Target, P27 family phage terminase small subunit from Rhodobacterales (possibly one domain of it): MVPLAEDGAQLHNLEERARVRLDEIRPEGLTGQLRWTFDRLALPLCHPTVDRLKPSNVFMFRQLCAAVVRHDRLTLELEELGETYESQTRNGKQIKARPEVAQLNETFRQIRALANDFGMTPAAERGLSSGGQMGFSFPDPNSPEGYLT
Starting binder, an 85-residue helical minibinder: SDEDEDEEFFNEVAPSMWAVLLLFLFLRQHPNIDEISEDEVIEGFVRYVRRTGDPEEAERLAKRNRRSIKRVVRQVKRARRRARR

In silico complex, binder last:
């Protein structure tokens, strides 16, 4: 029988250290949904085995979190309102796209770019392994690698 | 291409982008997910959210987003198996 208490204690220590690091690196002035989102996404990056957030990159990570908040807000708004509306013209009614659709698409592009910079996509995962590690798994030139080993 | 793979990954996005990105970070920390079932991976993720976030969000993910979470887990497992061949 495997003692779960020992594994649980080790997990709590690492998570506590991650929370301490998160409090140390969090930018000033984060409130509301942005603070909530930042804390959720930053916590695993502050884990001692990862330690990815630094003063040099945390502002851009904040921008990623802001884009995520905007994306999730726009998604809910469009679910409520629909993606189109009627516009009255001289020739009668026309169906037009809500401006939130374009805003959502642009926000999605921002998220892709920023998530890539922080290794939060499959493609970035492969790039980090190729560039950030000494000797190791040798990926097929056309396949992801790294984190699987 | 790398951009096509990222597009496919994001096309599997659940309504909550934060949850998908958090799931990816969770999966990155568990290199042996190929050796355990999708349901075990998902239950582990739900426990992680409950422990590090709040119980209501974990319940919401387990009930409303399970299907999308399962798709992301499948994509990651498939990509990792291809990388090991």
């Amino acid at each position: 029988m495997v003692p779960l208490a020992e594994d649980g204690a080790q997990l709590h220590n690492l998570e506590e250290r991650a929370r301490v690091r998160l409090d140390e690196i969090r930018p000033e002035g984060l409130t509301g949904q942005l603070r909530w989102t930042f804390d959720r996404l930053a916590l695993p990056l502050c884990h001692p085995t990862v330690d990815r957030l630094k003063p040099s990159n945390v502002f851009m990570f904040r921008q990623l979190c802001a884009a995520v908040v905007r994306h999730d807000r726009l998604t809910l708004e469009l679910e409520e309102l629909g993606e189109t509306y009627e516009s009255q013209t001289r020739n009668g009614k026309q169906i037009k796209a809500r401006p939130e659709v374009a805003q959502l698409n642009e926000t999605f592009r921002q998220i892709r770019a920023l998530a890539n910079d922080f290794g939060m996509t499959p493609a970035a995962e492969r790039g980090l392994s190729s560039g950030g590690q000494m000797g190791f798994s040798f990926p097929d030139p056309n396949s992801p690698e790294g984190y699987l080993t | 291409s790398d951009e096509d793979e990222d597009e496919e990954f994001f096309n599997e996005v659940a309504p909550s982008m934060w949850a998908v990105l958090l799931l990816f970070l969770f999966l990155r920390q568990h290199p042996n997910i190929d050796e355990i079932s999708e349901d075990e991976v998902i239950e582990g993720f739900v426990r992680y959210v409950r422990r590090t976030g709040d119980p209501e969000e974990a319940e919401r993910l387990a009930k409303r987003n399970r299907r999308s979470i399962k798709r992301v887990v499948r994509q990651v497992k498939r990509a990792r198996r291809r990388a090991r061949r």

The target belongs to the phage machinery that packages DNA. The site has a greasy floor, with L41, L43, P44 and L45 on one side and V68, F108 and I111 on another. A loop, G119 to T121, leads to P122. Charged residues, including E15, R52, E125 and R126, lie around these surfaces. The binder's helix 2 runs across the middle.

The structures are computed, and every verdict on binding comes from a computed estimate of the interface, not from a measurement. Each trial alters the best design so far, and its mutations are kept only if the result is predicted to be better.

Problem. M17 is on helix 2 and T52 on helix 3 of the binder. What does M17Y/T52D do?

Solution. The predicted effect is strongly negative. In the starting design, M17 fills a pocket formed by the target's V68, H71, F108 and I111, and T52 rests on L43. The model finds no reliable placement for the double mutant. Perhaps a bulkier, more polar ring suits the pocket poorly and an acid suits L43 poorly, but the trial cannot separate them.

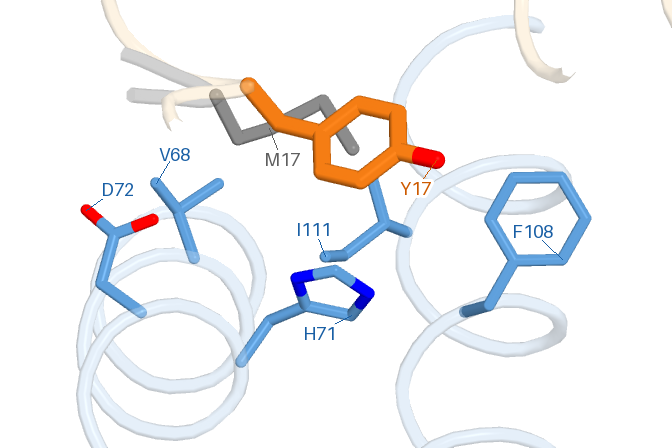
M17Y beside target residues V68, H71, D72, F108 and I111, with the old side chain gray, the new one orange and the target blue. Only one of the repeated predictions is pictured each time, with dashes for its possible hydrogen bonds; only those that persist from model to model count as bonds in the text.

Problem. F24 and L25 are neighbors on helix 2, and R80 is on helix 4. What happens with F24N/L25A/R80E?

Solution. This triple mutant is computed to be highly unfavorable, again without a trustworthy pose. F24 had covered the target's M120, T121 and P122, L25 had covered P44, L45 and M120, and R80 had only grazed E125. A likely factor is the loss of greasy surface, along with an acid now facing the acidic E125. No single mutation can be blamed.

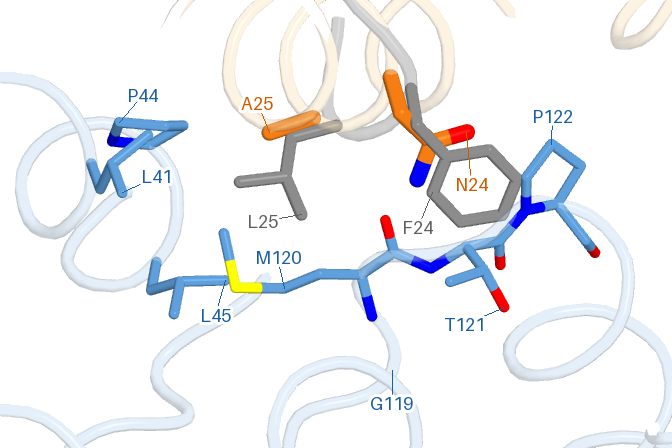
F24N and L25A near target residues P44, L45, M120, T121 and P122.

Problem. Y48 on helix 3 and R84 near the end of helix 4 are both changed to methionine, Y48M/R84M. Does the extra grease help?

Solution. The mutant is predicted to bind more weakly, and its placement is uncertain. Y48 had made only slight contact with the target's P44, and R84 had no lasting partner. The known contacts therefore do not explain the loss.

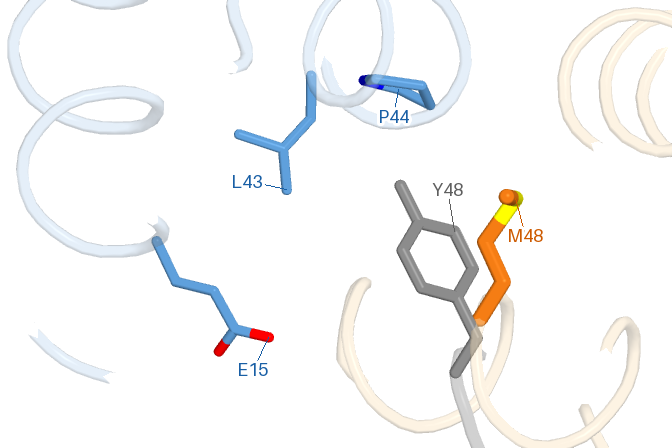
Y48M near target residues E15, L43 and P44.

Problem. Two large side chains on helix 2 are trimmed together, W18V/L25A. Is less bulk better here?

Solution. The pair is computed to be favorable and becomes the best design so far. W18 had stacked on the target's W36, which V18 only grazes. A25 keeps P44 and L45 but gives up M120. The binder shifts: L22 now reaches R40, Q29 reaches H47, and E57 forms a salt bridge with R40, while F10 leaves F108 and the M17 backbone loses its hydrogen bond to D72. Smaller side chains may allow this resettling, though the two effects are not separated.

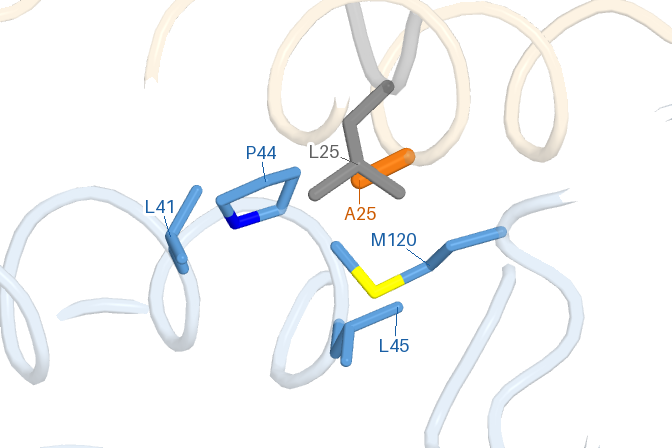
L25A near target residues L41, P44, L45 and M120.

Problem. E8 is on helix 1 and Q29 on helix 2. How does E8R/Q29L fare?

Solution. The predicted effect is negative. Neither E8 nor R8 has a steady target contact. L29 keeps H47 but loses V50, even though leucine is the greasier residue, and F10 regains F108 as the pose shifts. The lost V50 contact may contribute, but the contacts leave the cause open.

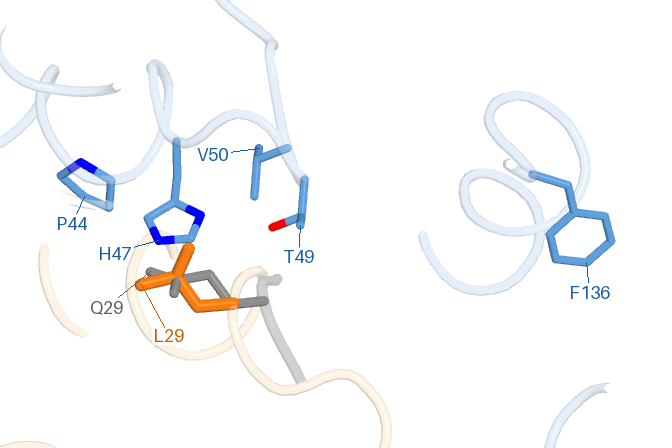
Q29L near target residues P44, H47, T49 and V50.

Problem. Three helix 2 residues change at once in M17L/F24H/F26V. Can the helix absorb this?

Solution. The triple mutant is predicted to bind far more weakly, with no dependable pose. M17 had been packed against the target's V68, F108 and I111, and F24 against M120, T121 and P122, while F26 only brushed P44. Leucine is as greasy as methionine but shaped differently, which may matter in the pocket. The trial does not isolate it.

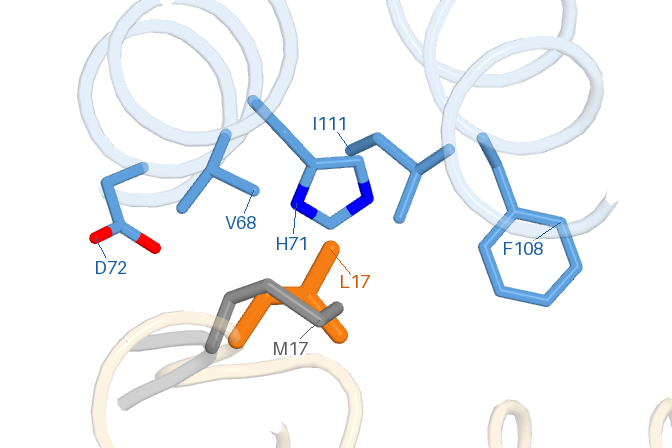
M17L near target residues V68, H71, F108 and I111.

Problem. E5L, in the loop before helix 1, is paired with F24H on helix 2. What does the pair do?

Solution. It is computed to be highly unfavorable, despite a good local picture. H24 keeps M120, T121 and P122, adds E125, and its side chain hydrogen-bonds to the backbone of M120. Residue 5 touches nothing steadily before or after. Elsewhere V18 gains W36, but L22 loses P44, A25 loses L45 and Q29 loses V50. Those lost greasy contacts are a plausible reason.

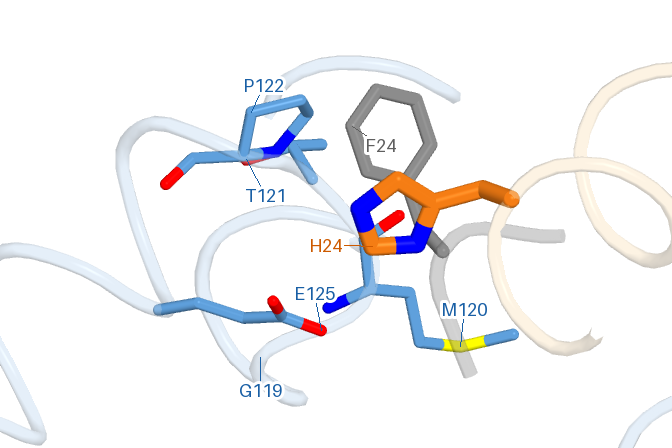
F24H near target residues G119, M120, T121, P122 and E125.

Problem. I36F in a loop, R51V on helix 3 and R80E on helix 4 are combined. What becomes of the two arginine positions?

Solution. The predicted effect is strongly negative, and the pose is unreliable. R51 had held the target's E15 in a salt bridge, and R80 had done the same with E125. Valine cannot carry that charge, and glutamate should repel E125, so lost charge pairing is the likely reason. I36 had no steady contact.

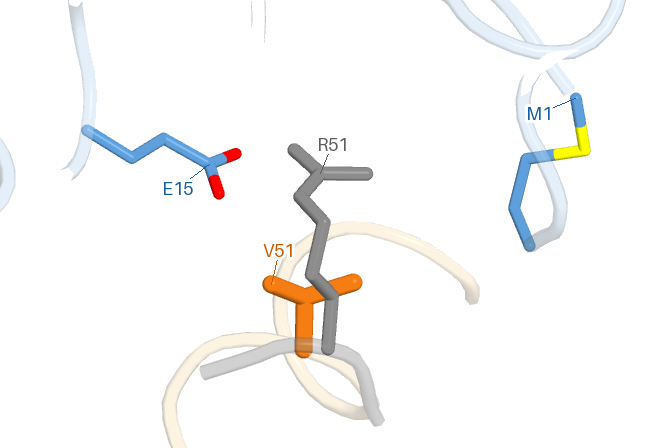
R51V, laid onto the earlier design's pose, near target residues M1 and E15.

Problem. F24Y adds a hydroxyl to an aromatic ring on helix 2, and T52R puts a long, charged chain on helix 3. Are they tolerated?

Solution. Together they are predicted to bind far more weakly, and the model cannot place them with confidence. F24 had packed on the target's M120, T121 and P122, and T52 on L43. A positive charge beside greasy L43, with R40 nearby, is a plausible problem, but Y24 may share the blame.

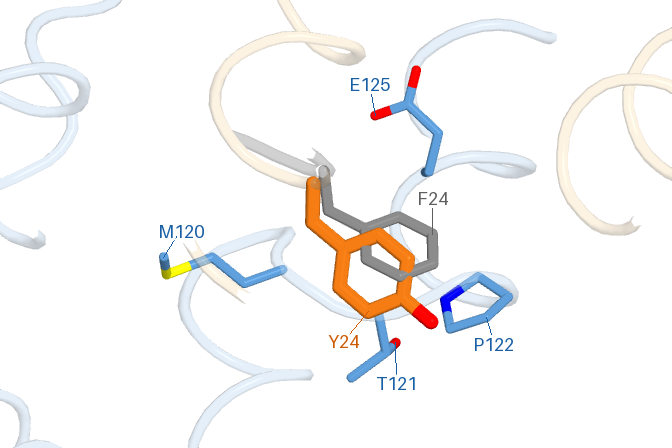
F24Y near target residues M120, T121, P122 and E125.

Problem. E5L returns, now with R28Q on helix 2. What does removing the charge at position 28 do?

Solution. The pair is computed to be favorable, and both mutations are carried forward. R28 had sat close to the target's R52, like charge near like, while its side chain hydrogen-bonded to the backbone of G119. Q28 instead hydrogen-bonds to R52 and to the backbones of F118 and G119, and still packs on V50 and G119, though it gives up L128. Relief of the repulsion probably helps. Residue 5 still makes no steady contact, so its share is unknown.

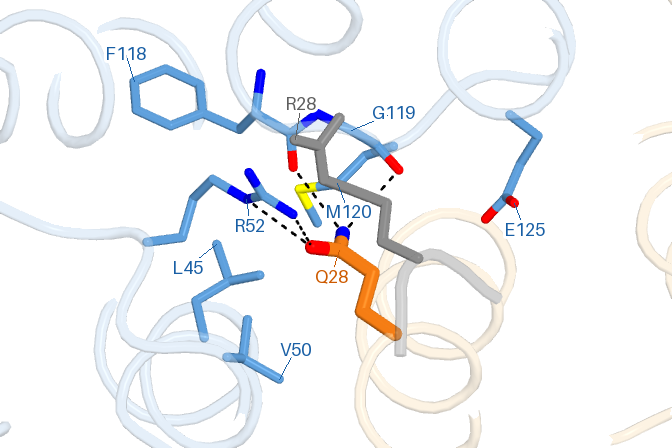
R28Q near target residues V50, R52, F118 and G119.

Problem. E8R on helix 1 is joined by V20S on helix 2. Neither original residue has a steady target contact. Does the pair matter?

Solution. It is predicted to bind more weakly. The new residues find no steady partners either. The binder's E3 and D6 actually gain contact with the target's R112, D6 through a salt bridge, so the contacts do not account for the result.

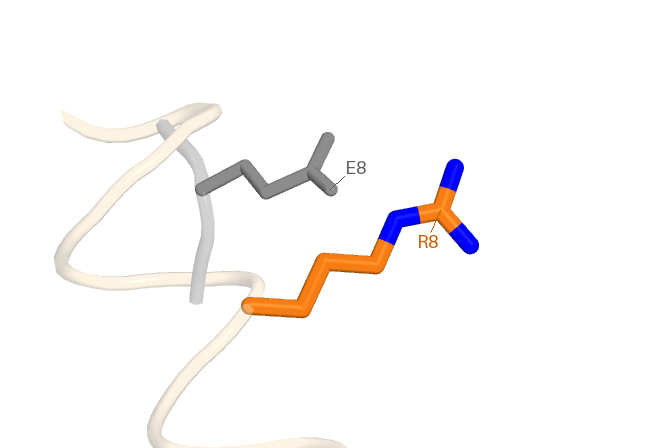
E8R on helix 1, with no target residue close enough to be drawn.

Problem. E7G on helix 1 is combined with F24H and Q29L on helix 2. How do these three behave together?

Solution. The predicted effect is positive, and all three are kept. H24 holds the same M120, T121 and P122 surface as F24. L29 keeps H47 and adds P44 and V50, a sensible gain for a greasy side chain. G7 loses only a faint touch on R112. Elsewhere, the binder's R47 pairs with the target's E6, T52 hydrogen-bonds to R40, and Q75 packs on P122. Credit belongs to the set.

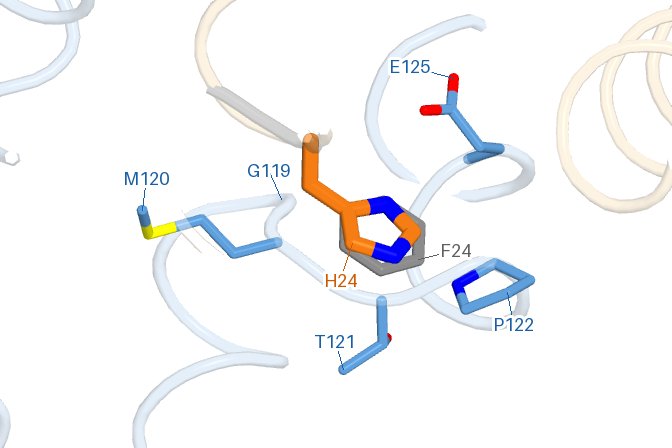
F24H near target residues G119, M120, T121, P122 and E125.

Problem. E8R/V20S is repeated on this updated design. Does the new background change the answer?

Solution. The pair is computed to be highly unfavorable. Both positions still lack steady contacts, but the pose shifts. F9 gains P122, F10 gains F108 and A79 gains R126, while T52 loses its hydrogen bond to R40, Q75 loses P122 and R80 no longer packs on E125. The losses on helices 3 and 4 may outweigh the gains.

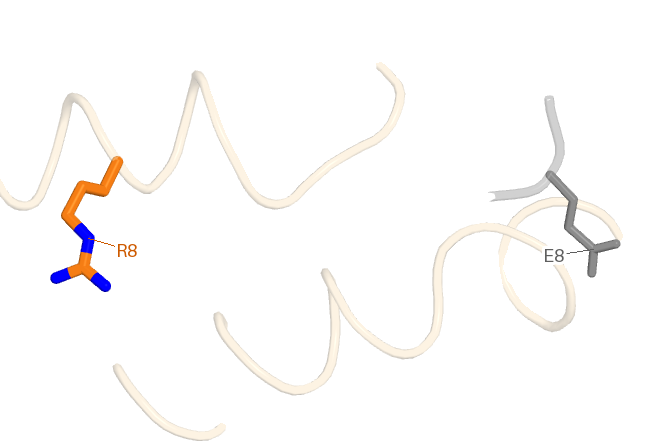
E8R, with the old binder laid onto the new pose and no target residue close enough to be drawn.

Problem. D6E lengthens an acid in the first loop, and Q75A shortens a side chain on helix 4. Are these gentle changes harmless?

Solution. The pair is predicted to bind more weakly. A75 still packs on the target's P122, and residue 6 has no steady contact either way. However, R47 loses its salt bridge with the target's E6, T52 loses its hydrogen bond to R40, and A79 leaves E125. Lost polar pairing may explain the drop, though not which mutation causes it.

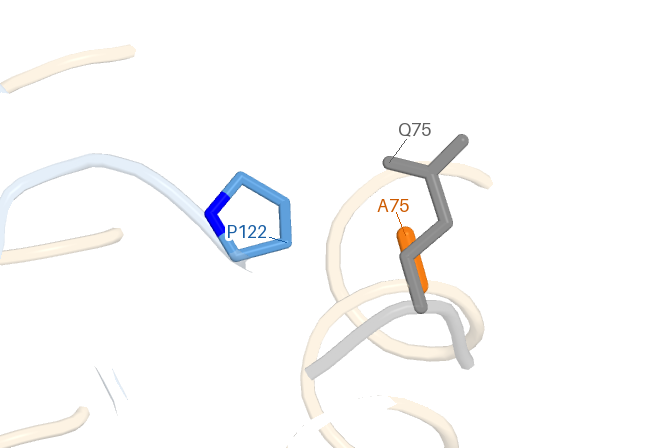
Q75A near target residue P122.

Problem. L21V on helix 2, E35P in a loop and R80N on helix 4 are tried together. What does this do?

Solution. The predicted effect is strongly negative, with no reliable pose. L21 had packed on the target's L41 and M120, and R80 had paired with E125. Valine offers less greasy surface and asparagine has no charge, so both could hurt. E35 had no steady contact, and the three remain entangled.

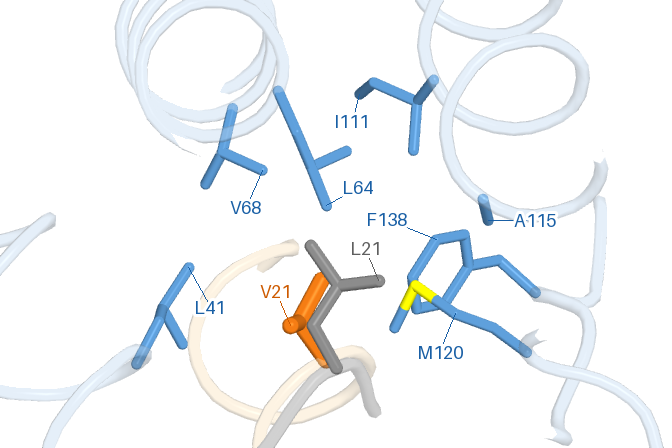
L21V near target residues L41, L64, V68, I111 and M120.

Problem. M17L/H24L/A25L makes helix 2 rich in leucine. Is more grease better?

Solution. This triple mutant is predicted to bind far more weakly. L17 keeps H71 and I111 but loses V68 and F108, and L24 keeps only M120. L25 does gain L41 and M120. As the pose shifts, Q28 loses V50, G119 and its hydrogen bond to the F118 backbone. Added grease evidently does not make up for the contacts lost, although the blame is shared.

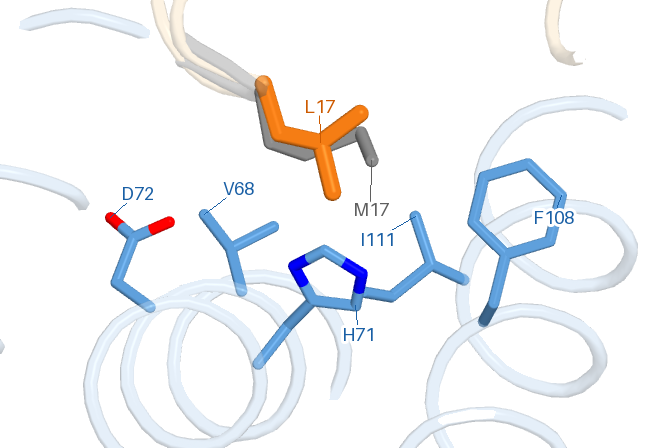
M17L near target residues V68, H71, F108 and I111.

Problem. E3L in the first loop and E8R on helix 1 both remove negative charge. Does the target notice?

Solution. The pair is computed to be unfavorable. Neither position has a steady contact before or after, yet the pose shifts: V18 loses W36, L29 loses P44, and R47 loses its salt bridge with the target's E6. Less negative charge near a target bearing R112 and R126 may be a factor, but this is tentative.

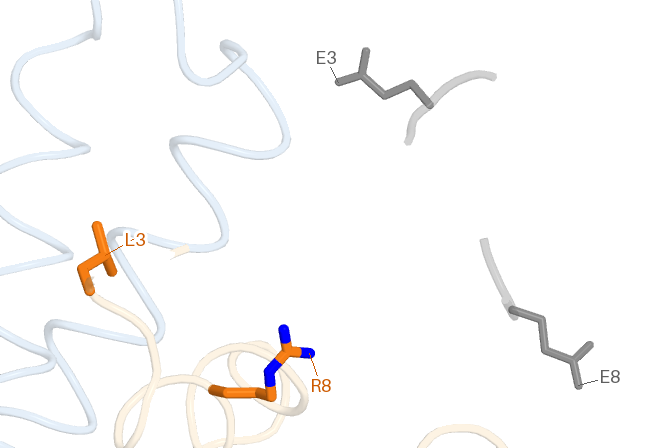
E3L and E8R, with the old binder laid onto the new pose and no target residue close enough to be drawn.

The best design overall carries E5L/E7G/W18V/F24H/L25A/R28Q/Q29L and is predicted to bind far more tightly than the start: SDEDLDGEFFNEVAPSMVAVLLLHAFLQLHPNIDEISEDEVIEGFVRYVRRTGDPEEAERLAKRNRRSIKRVVRQVKRARRRARR

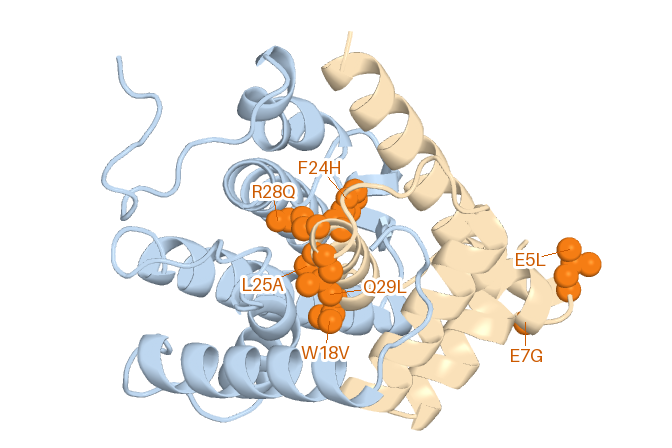
The whole final complex, with the target pale blue, the binder pale orange and the side chains that differ from the start shown as orange spheres.

What does this target want from a binder? The predictions favor a helix 2 that fits closely as well as being greasy. M17 suits the pocket of V68, H71, F108 and I111; every set replacing it, with tyrosine or leucine, fares far worse. L21 belongs over L41 and M120. Position 24 favors an aromatic residue over M120, T121 and P122, but histidine appears in both a losing and a winning set, so its value depends on its companions. At 25, alanine fits the best design, though it too has a losing set. At 28, an uncharged polar side chain suits R52. Leucine at 29 has mixed results, but packs well in the final design.

Around this core, keep positive charge at R51 and R80, facing E15 and E125, and a small, neutral residue at T52, near L43 and R40. Avoid E8R, which is in a losing set every time it appears, though never alone. Avoid, too, judging a mutation by its own contacts only: several losses come with a shift of the whole binder.